The target is a RES domain-containing protein from Clavibacter.

Target sequence: MPDYVRFQSAVPNRRGTFPGVFALADGLRLSGMLSDEEGEWMDAANARASESYADPRSVDPECYDRVLNPGARAWFLASATDLLAFTADYLALLDRHDVPWQELRTRTPGRIVYADDVQVIATPHTIDDWPFR

The starting design, a 73-residue minibinder: MSARAPRLTYLAFFDPDGEVVLEIRYERPIDSREVVELVAALLRRNGGRVLAEDERGRTIEFDLASGRFLRRR

Predicted starting complex, target first:
Amino acid sequence: MPDYVRFQSAVPNRRGTFPGVFALADGLRLSGMLSDEEGEWMDAANARASESYADPRSVDPECYDRVLNPGARAWFLASATDLLAFTADYLALLDRHDVPWQELRTRTPGRIVYADDVQVIATPHTIDDWPFR
Amino acid sequence: MSARAPRLTYLAFFDPDGEVVLEIRYERPIDSREVVELVAALLRRNGGRVLAEDERGRTIEFDLASGRFLRRR
Repeated sequence: MPDYVRFQSAVPNRRGTFPGVFALADGLRLSGMLSDEEGEWMDAANARASESYADPRSVDPECYDRVLNPGARAWFLASATDLLAFTADYLALLDRHDVPWQELRTRTPGRIVYADDVQVIATPHTIDDWPFR
Repeated sequence: MSARAPRLTYLAFFDPDGEVVLEIRYERPIDSREVVELVAALLRRNGGRVLAEDERGRTIEFDLASGRFLRRR
């Protein structure tokens, strides 16, 4: 069984959920917190990600459907070394902006509804349990 | 005044069979009091054990009866 890794907020948002690292970084941009240099970096990084990794929604449009797959979220395979290294630059951005985050590791992320070589989308087994809310 | 609540860098959740089912690492040490009630609720629901590391690297365990993280014996 592979290990799965997720980087997410260490604190819940107003809805009681824990946004992932890319949602946190996007939130910094949308709230006007990024410098011009950071914004340019993020545009380039996001473009590289789009060229290098599949968008699960483009492959399975229902993978994040709130009724079919409640609480669905992305987990990286622990063996996806390049993706983990790519993600580290976003984590460094969060650190510079004092955005608290945590790293989760599990072999049982939930019911897997999408999978490729580097990531899975899984709906949690129990959506009421911390830290999956 | 009692001893200060430990600050945590890591949590590991074990099921009743002793298998690790979830690990959490914090980029900055957290005050253990922030997670006590969440850990207690999870253990009451699922059983098992929760171990943590404090900011000095010492292993401590959540004790459901007292609701506190305690040094292992």

The site centres on a target strand, W101 to T106, and nearby loops, including the stretch from D128 to F132. The binder's second strand pairs with the target strand through backbone hydrogen bonds, while its first strand and first helix meet that stretch of loop. All structures and binding effects here are computed predictions, not experimental results.

Each step makes one swap in the parent, the best binder so far.

Q: Suppose E23Y were introduced into the binder. What would happen to its binding?

A: It would likely weaken sharply. Binder E23, in the second strand, forms a backbone hydrogen bond with target R105. With tyrosine, the binder cannot be placed reliably. Losing a negative charge near that arginine may be the cost.

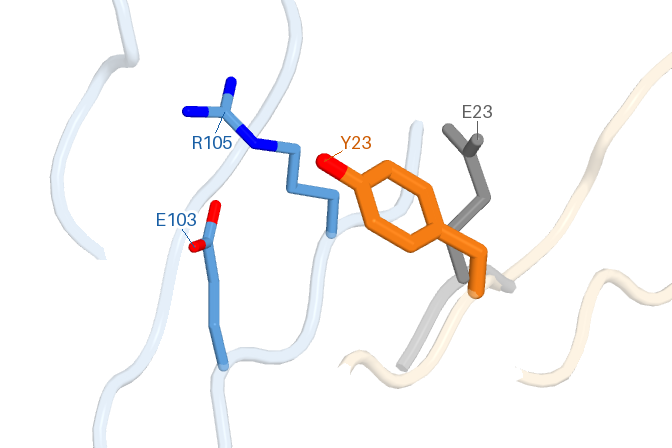
E23Y beside target E103 and R105, with the old side chain gray, the new one orange and target residues blue. Each close-up shows one of several predicted models, with close polar atoms joined by dashes; the text follows the consensus of the predictions, so the two can differ.

Q: Up, down, or flat: binding after V20E?

A: Far down, in the prediction. Binder V20 sits in a loop and only grazes target R107. Glutamate could in principle pair with arginine, but no dependable complex emerges, and so faint a contact does not explain the loss.

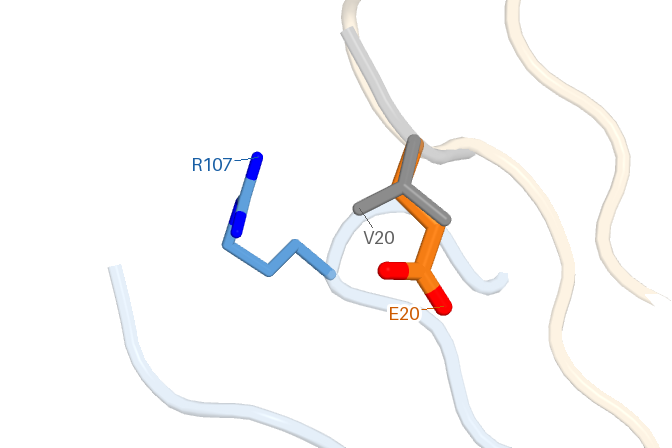
V20E near target R107, with the variant laid onto the parent's pose.

Q: Can the L38R variant out-bind the parent?

A: Yes, it is predicted to, and it becomes the parent. In the binder's first helix, L38 rests against target W130. Arginine instead lies against target P131 and hydrogen-bonds to its backbone. Its long stem and polar tip probably suit a loop offering both nonpolar surface and backbone oxygens.

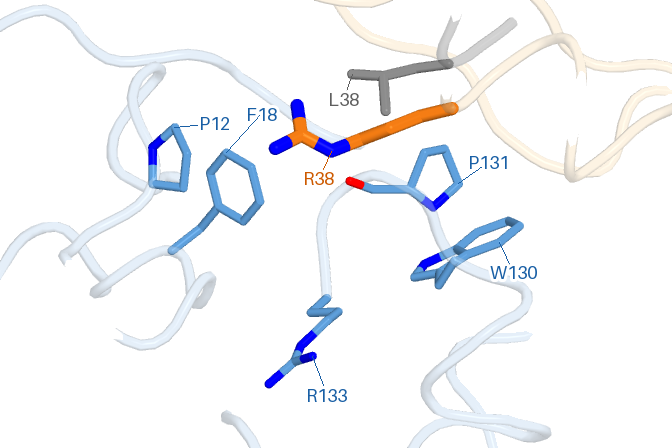
L38R with target P12, F18, W130, P131 and R133.

Q: What's the predicted effect of N46Y on binding?

A: Negative, and strongly so. Binder N46, in the same helix, just brushes target D129. Tyrosine touches and hydrogen-bonds to target T126, but binder R45 loses its salt bridge to target D129. That charge pair may be worth more than the new contact.

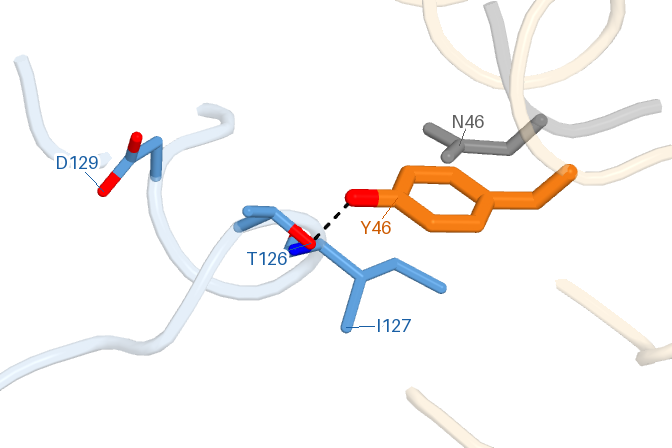
N46Y with target T126, I127 and D129.

Q: Does I24F raise binding?

A: It doesn't; it lowers predicted binding greatly. Binder I24, in the second strand, nestles against target Q102, L104 and F132. Phenylalanine leaves the binder without a convincing placement, suggesting that the ring is too bulky for this space.

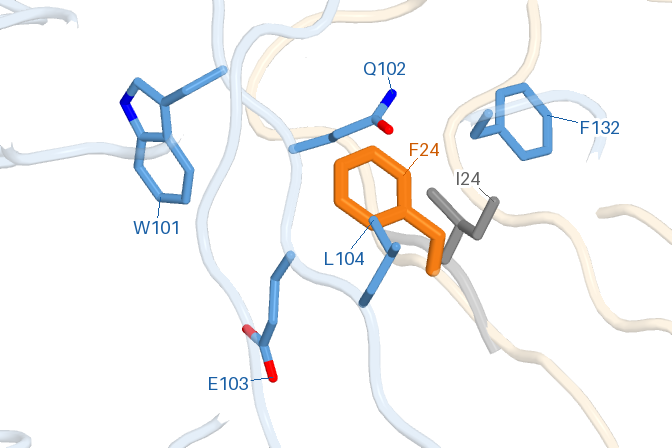
I24F laid onto the parent's pose, near target Q102, L104 and F132.

Q: Can you tell me whether E23R improves or worsens binding?

A: It worsens modelled binding. Arginine keeps the backbone bond to target R105, lies against that residue and adds a salt bridge to target D3. Putting a positive charge beside R105 may outweigh these gains.

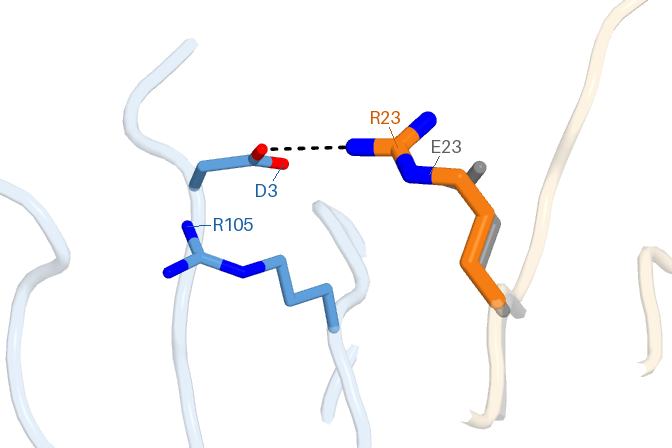
E23R with target D3 and R105.

Q: Suppose the binder carried I24H. What would happen to its binding?

A: It would probably weaken a great deal. Where isoleucine fits against target Q102, L104 and F132, histidine yields no trustworthy complex. Like phenylalanine, it brings a rigid ring, which may be the wrong shape, and it is more polar too.

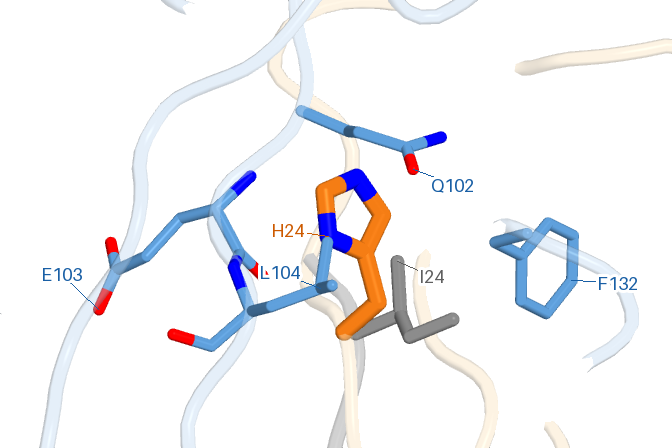
I24H laid onto the parent's pose, near target Q102, L104 and F132.

Q: Is binding up, down, or flat after L42Y?

A: Up, by prediction, and the swap joins L38R in the parent. Binder L42, in the first helix, touches target W130 and P131, whereas tyrosine makes no lasting target contact. Binder R38 gains contact with target F132, so the benefit may be indirect, through how the helix sits.

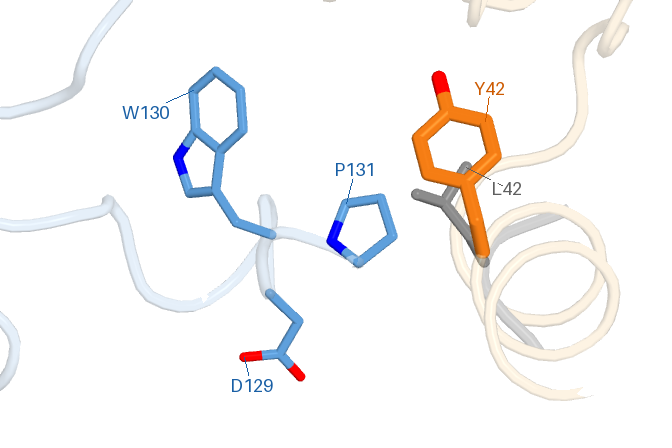
L42Y with target D129, W130 and P131.

Q: Can the E23V variant out-bind the parent?

A: No, it is expected to fall short. The backbone bond to target R105 gives way to contact with target V11 as the binder shifts. Binder L11 and F13 lose target F132, and binder L22 loses target W130. Glutamate seems to help keep the binder aligned.

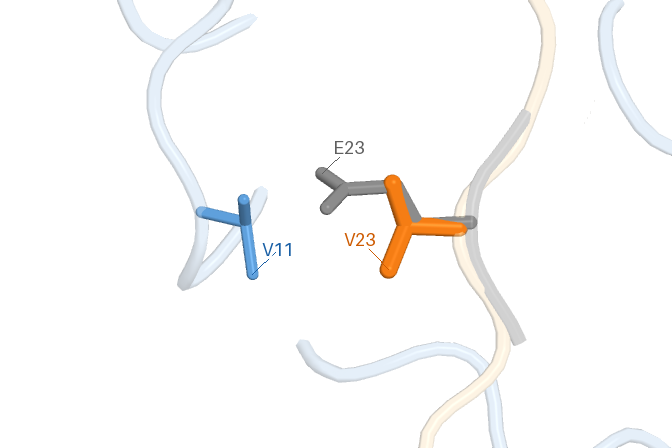
E23V near target V11, with the old binder laid onto the new pose.

Q: What's the computed effect of R38L on binding?

A: Negative. Binder R38 touches target F18, P131 and F132 and bonds to the P131 backbone, while leucine keeps only the packing against P131. Binder L11 and F13 also lose target F132, and binder L22 trades target P131 for F132. Arginine thus still appears useful alongside binder Y42.

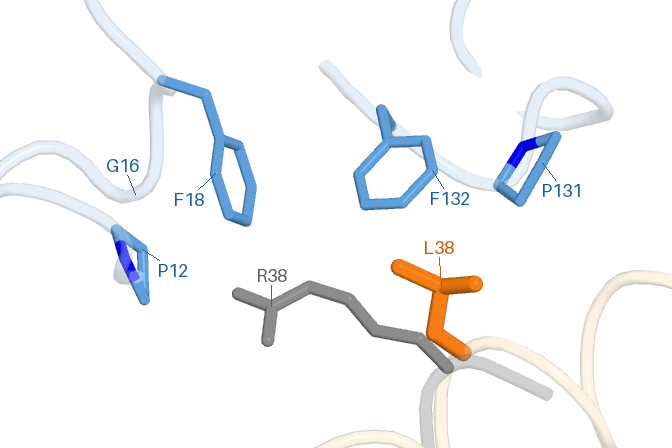
R38L with target P12, G16, F18, P131 and F132.

Q: Does E27M raise binding?

A: It doesn't; predicted binding is about flat, and the parent stays. Binder E27, in the loop after the second strand, leans on target W101. Methionine does too and also reaches target D95, but the added contact apparently brings little.

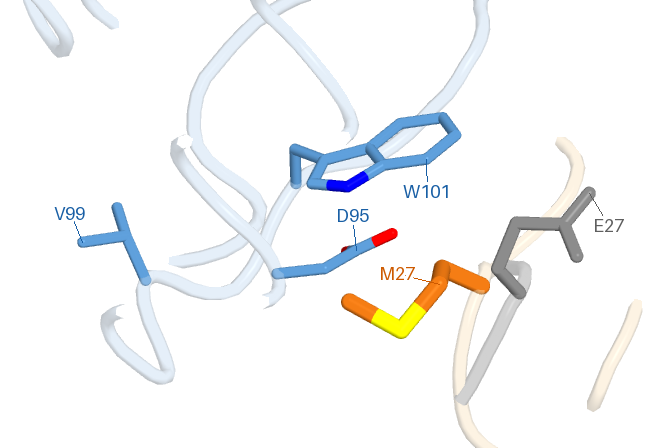
E27M with target D95, V99 and W101.

Q: Does E23L improve or worsen binding to the target?

A: It worsens predicted binding severely. The parent bonds to the backbone of target R105 here, but the leucine variant finds no reliable placement. A nonpolar side chain seems a poor substitute for an acid beside that arginine.

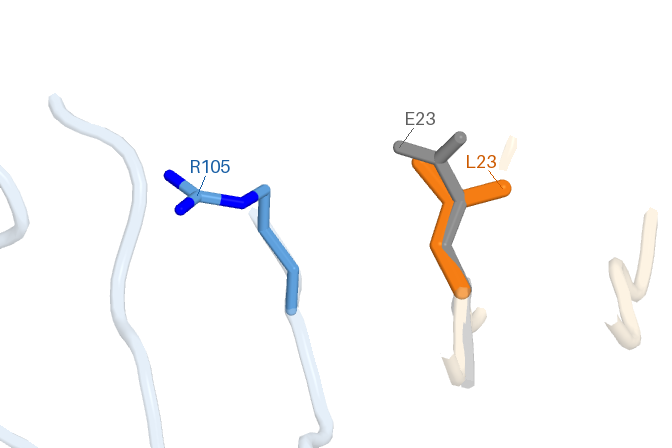
E23L laid onto the parent's pose, near target R105.

Q: Suppose Y26Q were introduced. What would happen to binding?

A: It would probably weaken. Binder Y26, in the second strand, touches target A10 and Q102 and hydrogen-bonds to the latter. Glutamine keeps the Q102 interactions but loses A10. Binder R28 gains target P100 yet loses its bond to the target D95 backbone, while binder E27 and R38 lose target W101 and F18, respectively. The ring may steady the wider interface.

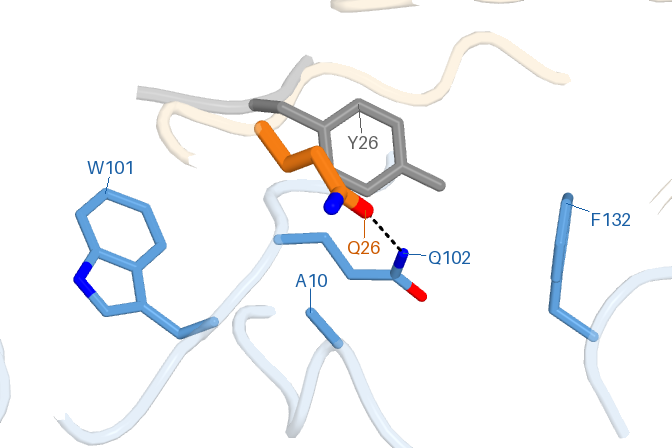
Y26Q with target A10, W101, Q102 and F132.

Q: Up, down, or flat: binding after E23W?

A: Steeply down, as modelled. Tryptophan keeps the backbone bond to target R105 and lies against target E103 and R105, while binder R25 gains a salt bridge to E103. These contacts do not explain the drop, though every swap at this position removes glutamate's charge.

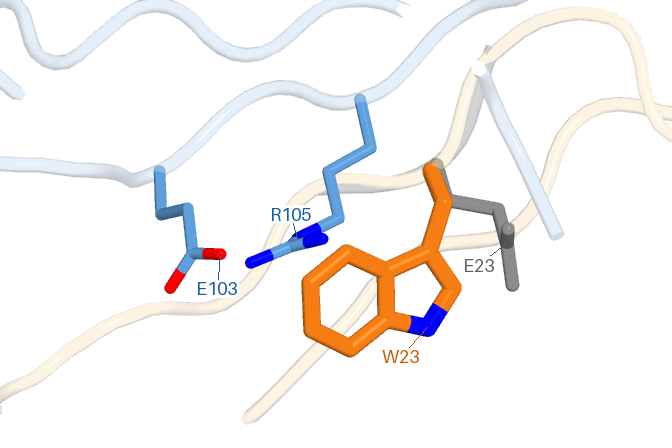
E23W with target E103 and R105.

Q: Can the R25G variant out-bind the parent?

A: No, its predicted binding falls short. The backbone bond to target E103 survives, but binder Y26 loses target A10. Glycine's flexibility probably loosens the second strand.

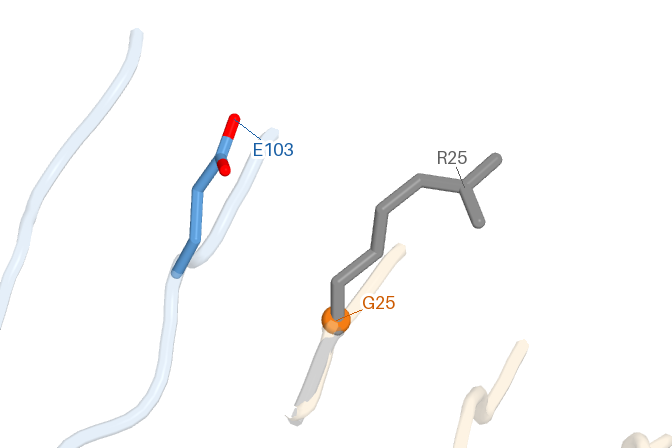
R25G with target E103.

Q: What's the expected effect of E27S on binding?

A: Positive, so the swap is carried forward. Serine keeps the contact with target W101 and adds hydrogen bonding to its backbone, including a backbone-to-backbone bond. Binder R28 gains target P100, although hydrogen bonds from binder Y26 to target Q102 and binder R28 to target D95 disappear. A small polar residue may let the strand pairing extend.

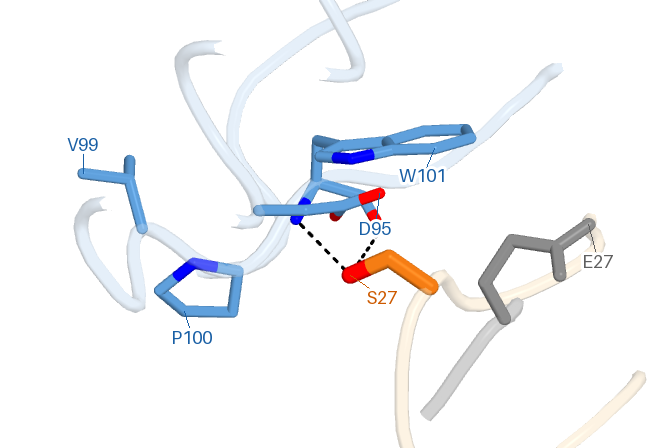
E27S with target D95, V99, P100 and W101.

Q: Does I24V raise binding?

A: It doesn't; computed binding is roughly flat, and isoleucine stays. Valine touches the same target residues, Q102, L104 and F132. Its compact, branched shape apparently fits where the rings do not.

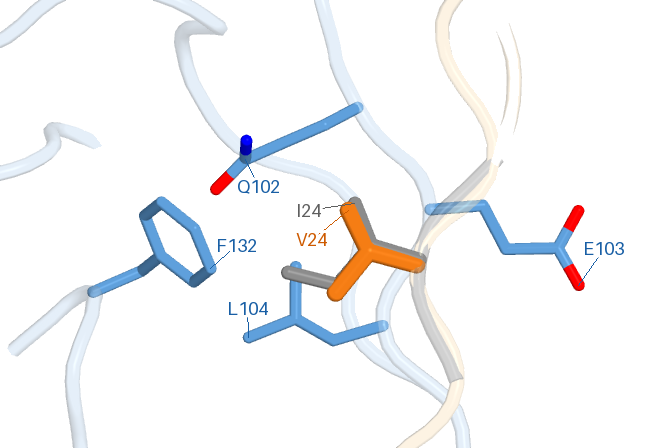
I24V with target Q102, E103, L104 and F132.

Q: Can you tell me whether R28G improves or worsens binding?

A: Neither; the prediction looks neutral, and the parent stands. Binder loop residue R28 touches target D98 and P100 and forms a salt bridge with D98. Glycine gives these up, and binder R45 stops packing against target D129. The lost bridge may be worth little, as is common where water competes for the charges.

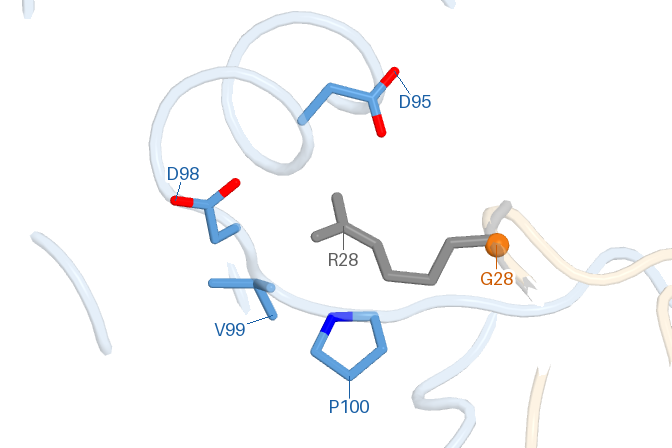
R28G with target D95, D98, V99 and P100.

Q: Suppose R25T were introduced. What would happen to binding?

A: Probably little change at all, so arginine stays. The backbone bond to target E103 holds, though binder L11 loses target F132 and binder F13 loses target P131. Threonine favors strands, unlike glycine, suggesting that backbone shape matters more here than charge.

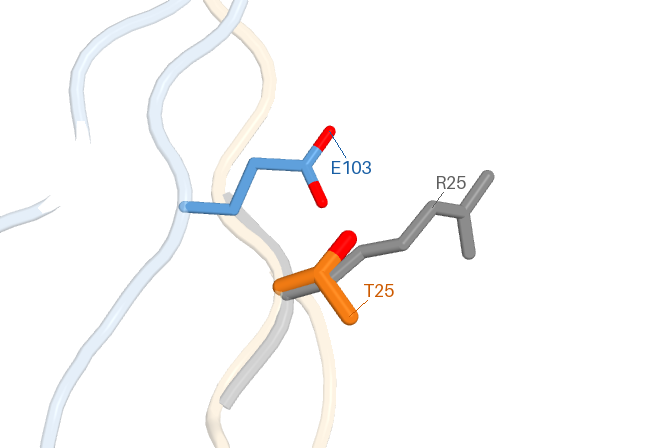
R25T with target E103.

The best design overall is E27S/L38R/L42Y, predicted to bind far better than the start, with a confidently modelled interface.

Its sequence: MSARAPRLTYLAFFDPDGEVVLEIRYSRPIDSREVVERVAAYLRRNGGRVLAEDERGRTIEFDLASGRFLRRR

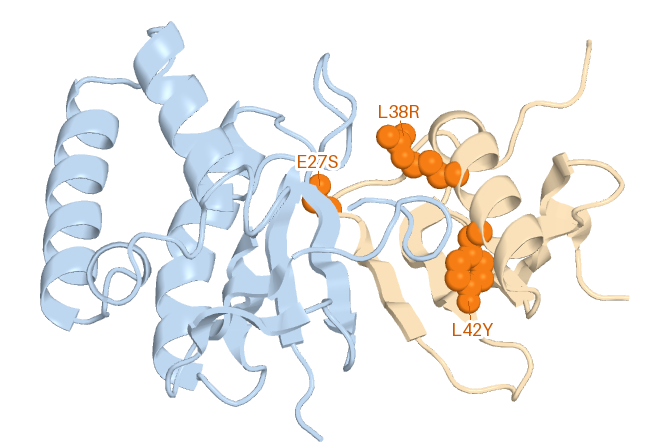
The final complex, with the target pale blue, the binder pale orange and the E27S/L38R/L42Y side chains as orange spheres.

The predictions favor a binder strand that pairs with the target's, with binder positions 21, 23, 25 and 27 hydrogen-bonding to target T106, R105, E103 and W101. Along this part of the binder they prefer glutamate at 23, isoleucine or valine at 24, a strand-compatible residue such as arginine or threonine at 25, tyrosine at 26 and serine at 27. The side chain at 28 appears dispensable.

Against the target's D128 to F132 loop, the favored binder offers hydrophobic L11, F13, L22 and V35, an arginine at 38 that both packs and reaches the target backbone (at G16 in the final model), and R45 paired with target D129. Tyrosine at binder position 42 seems to help indirectly. In the binder, the predictions argue against replacing E23, rings at 24, glycine at 25, glutamine at 26, glutamate at 20 and tyrosine at 46, even where a swap adds contacts.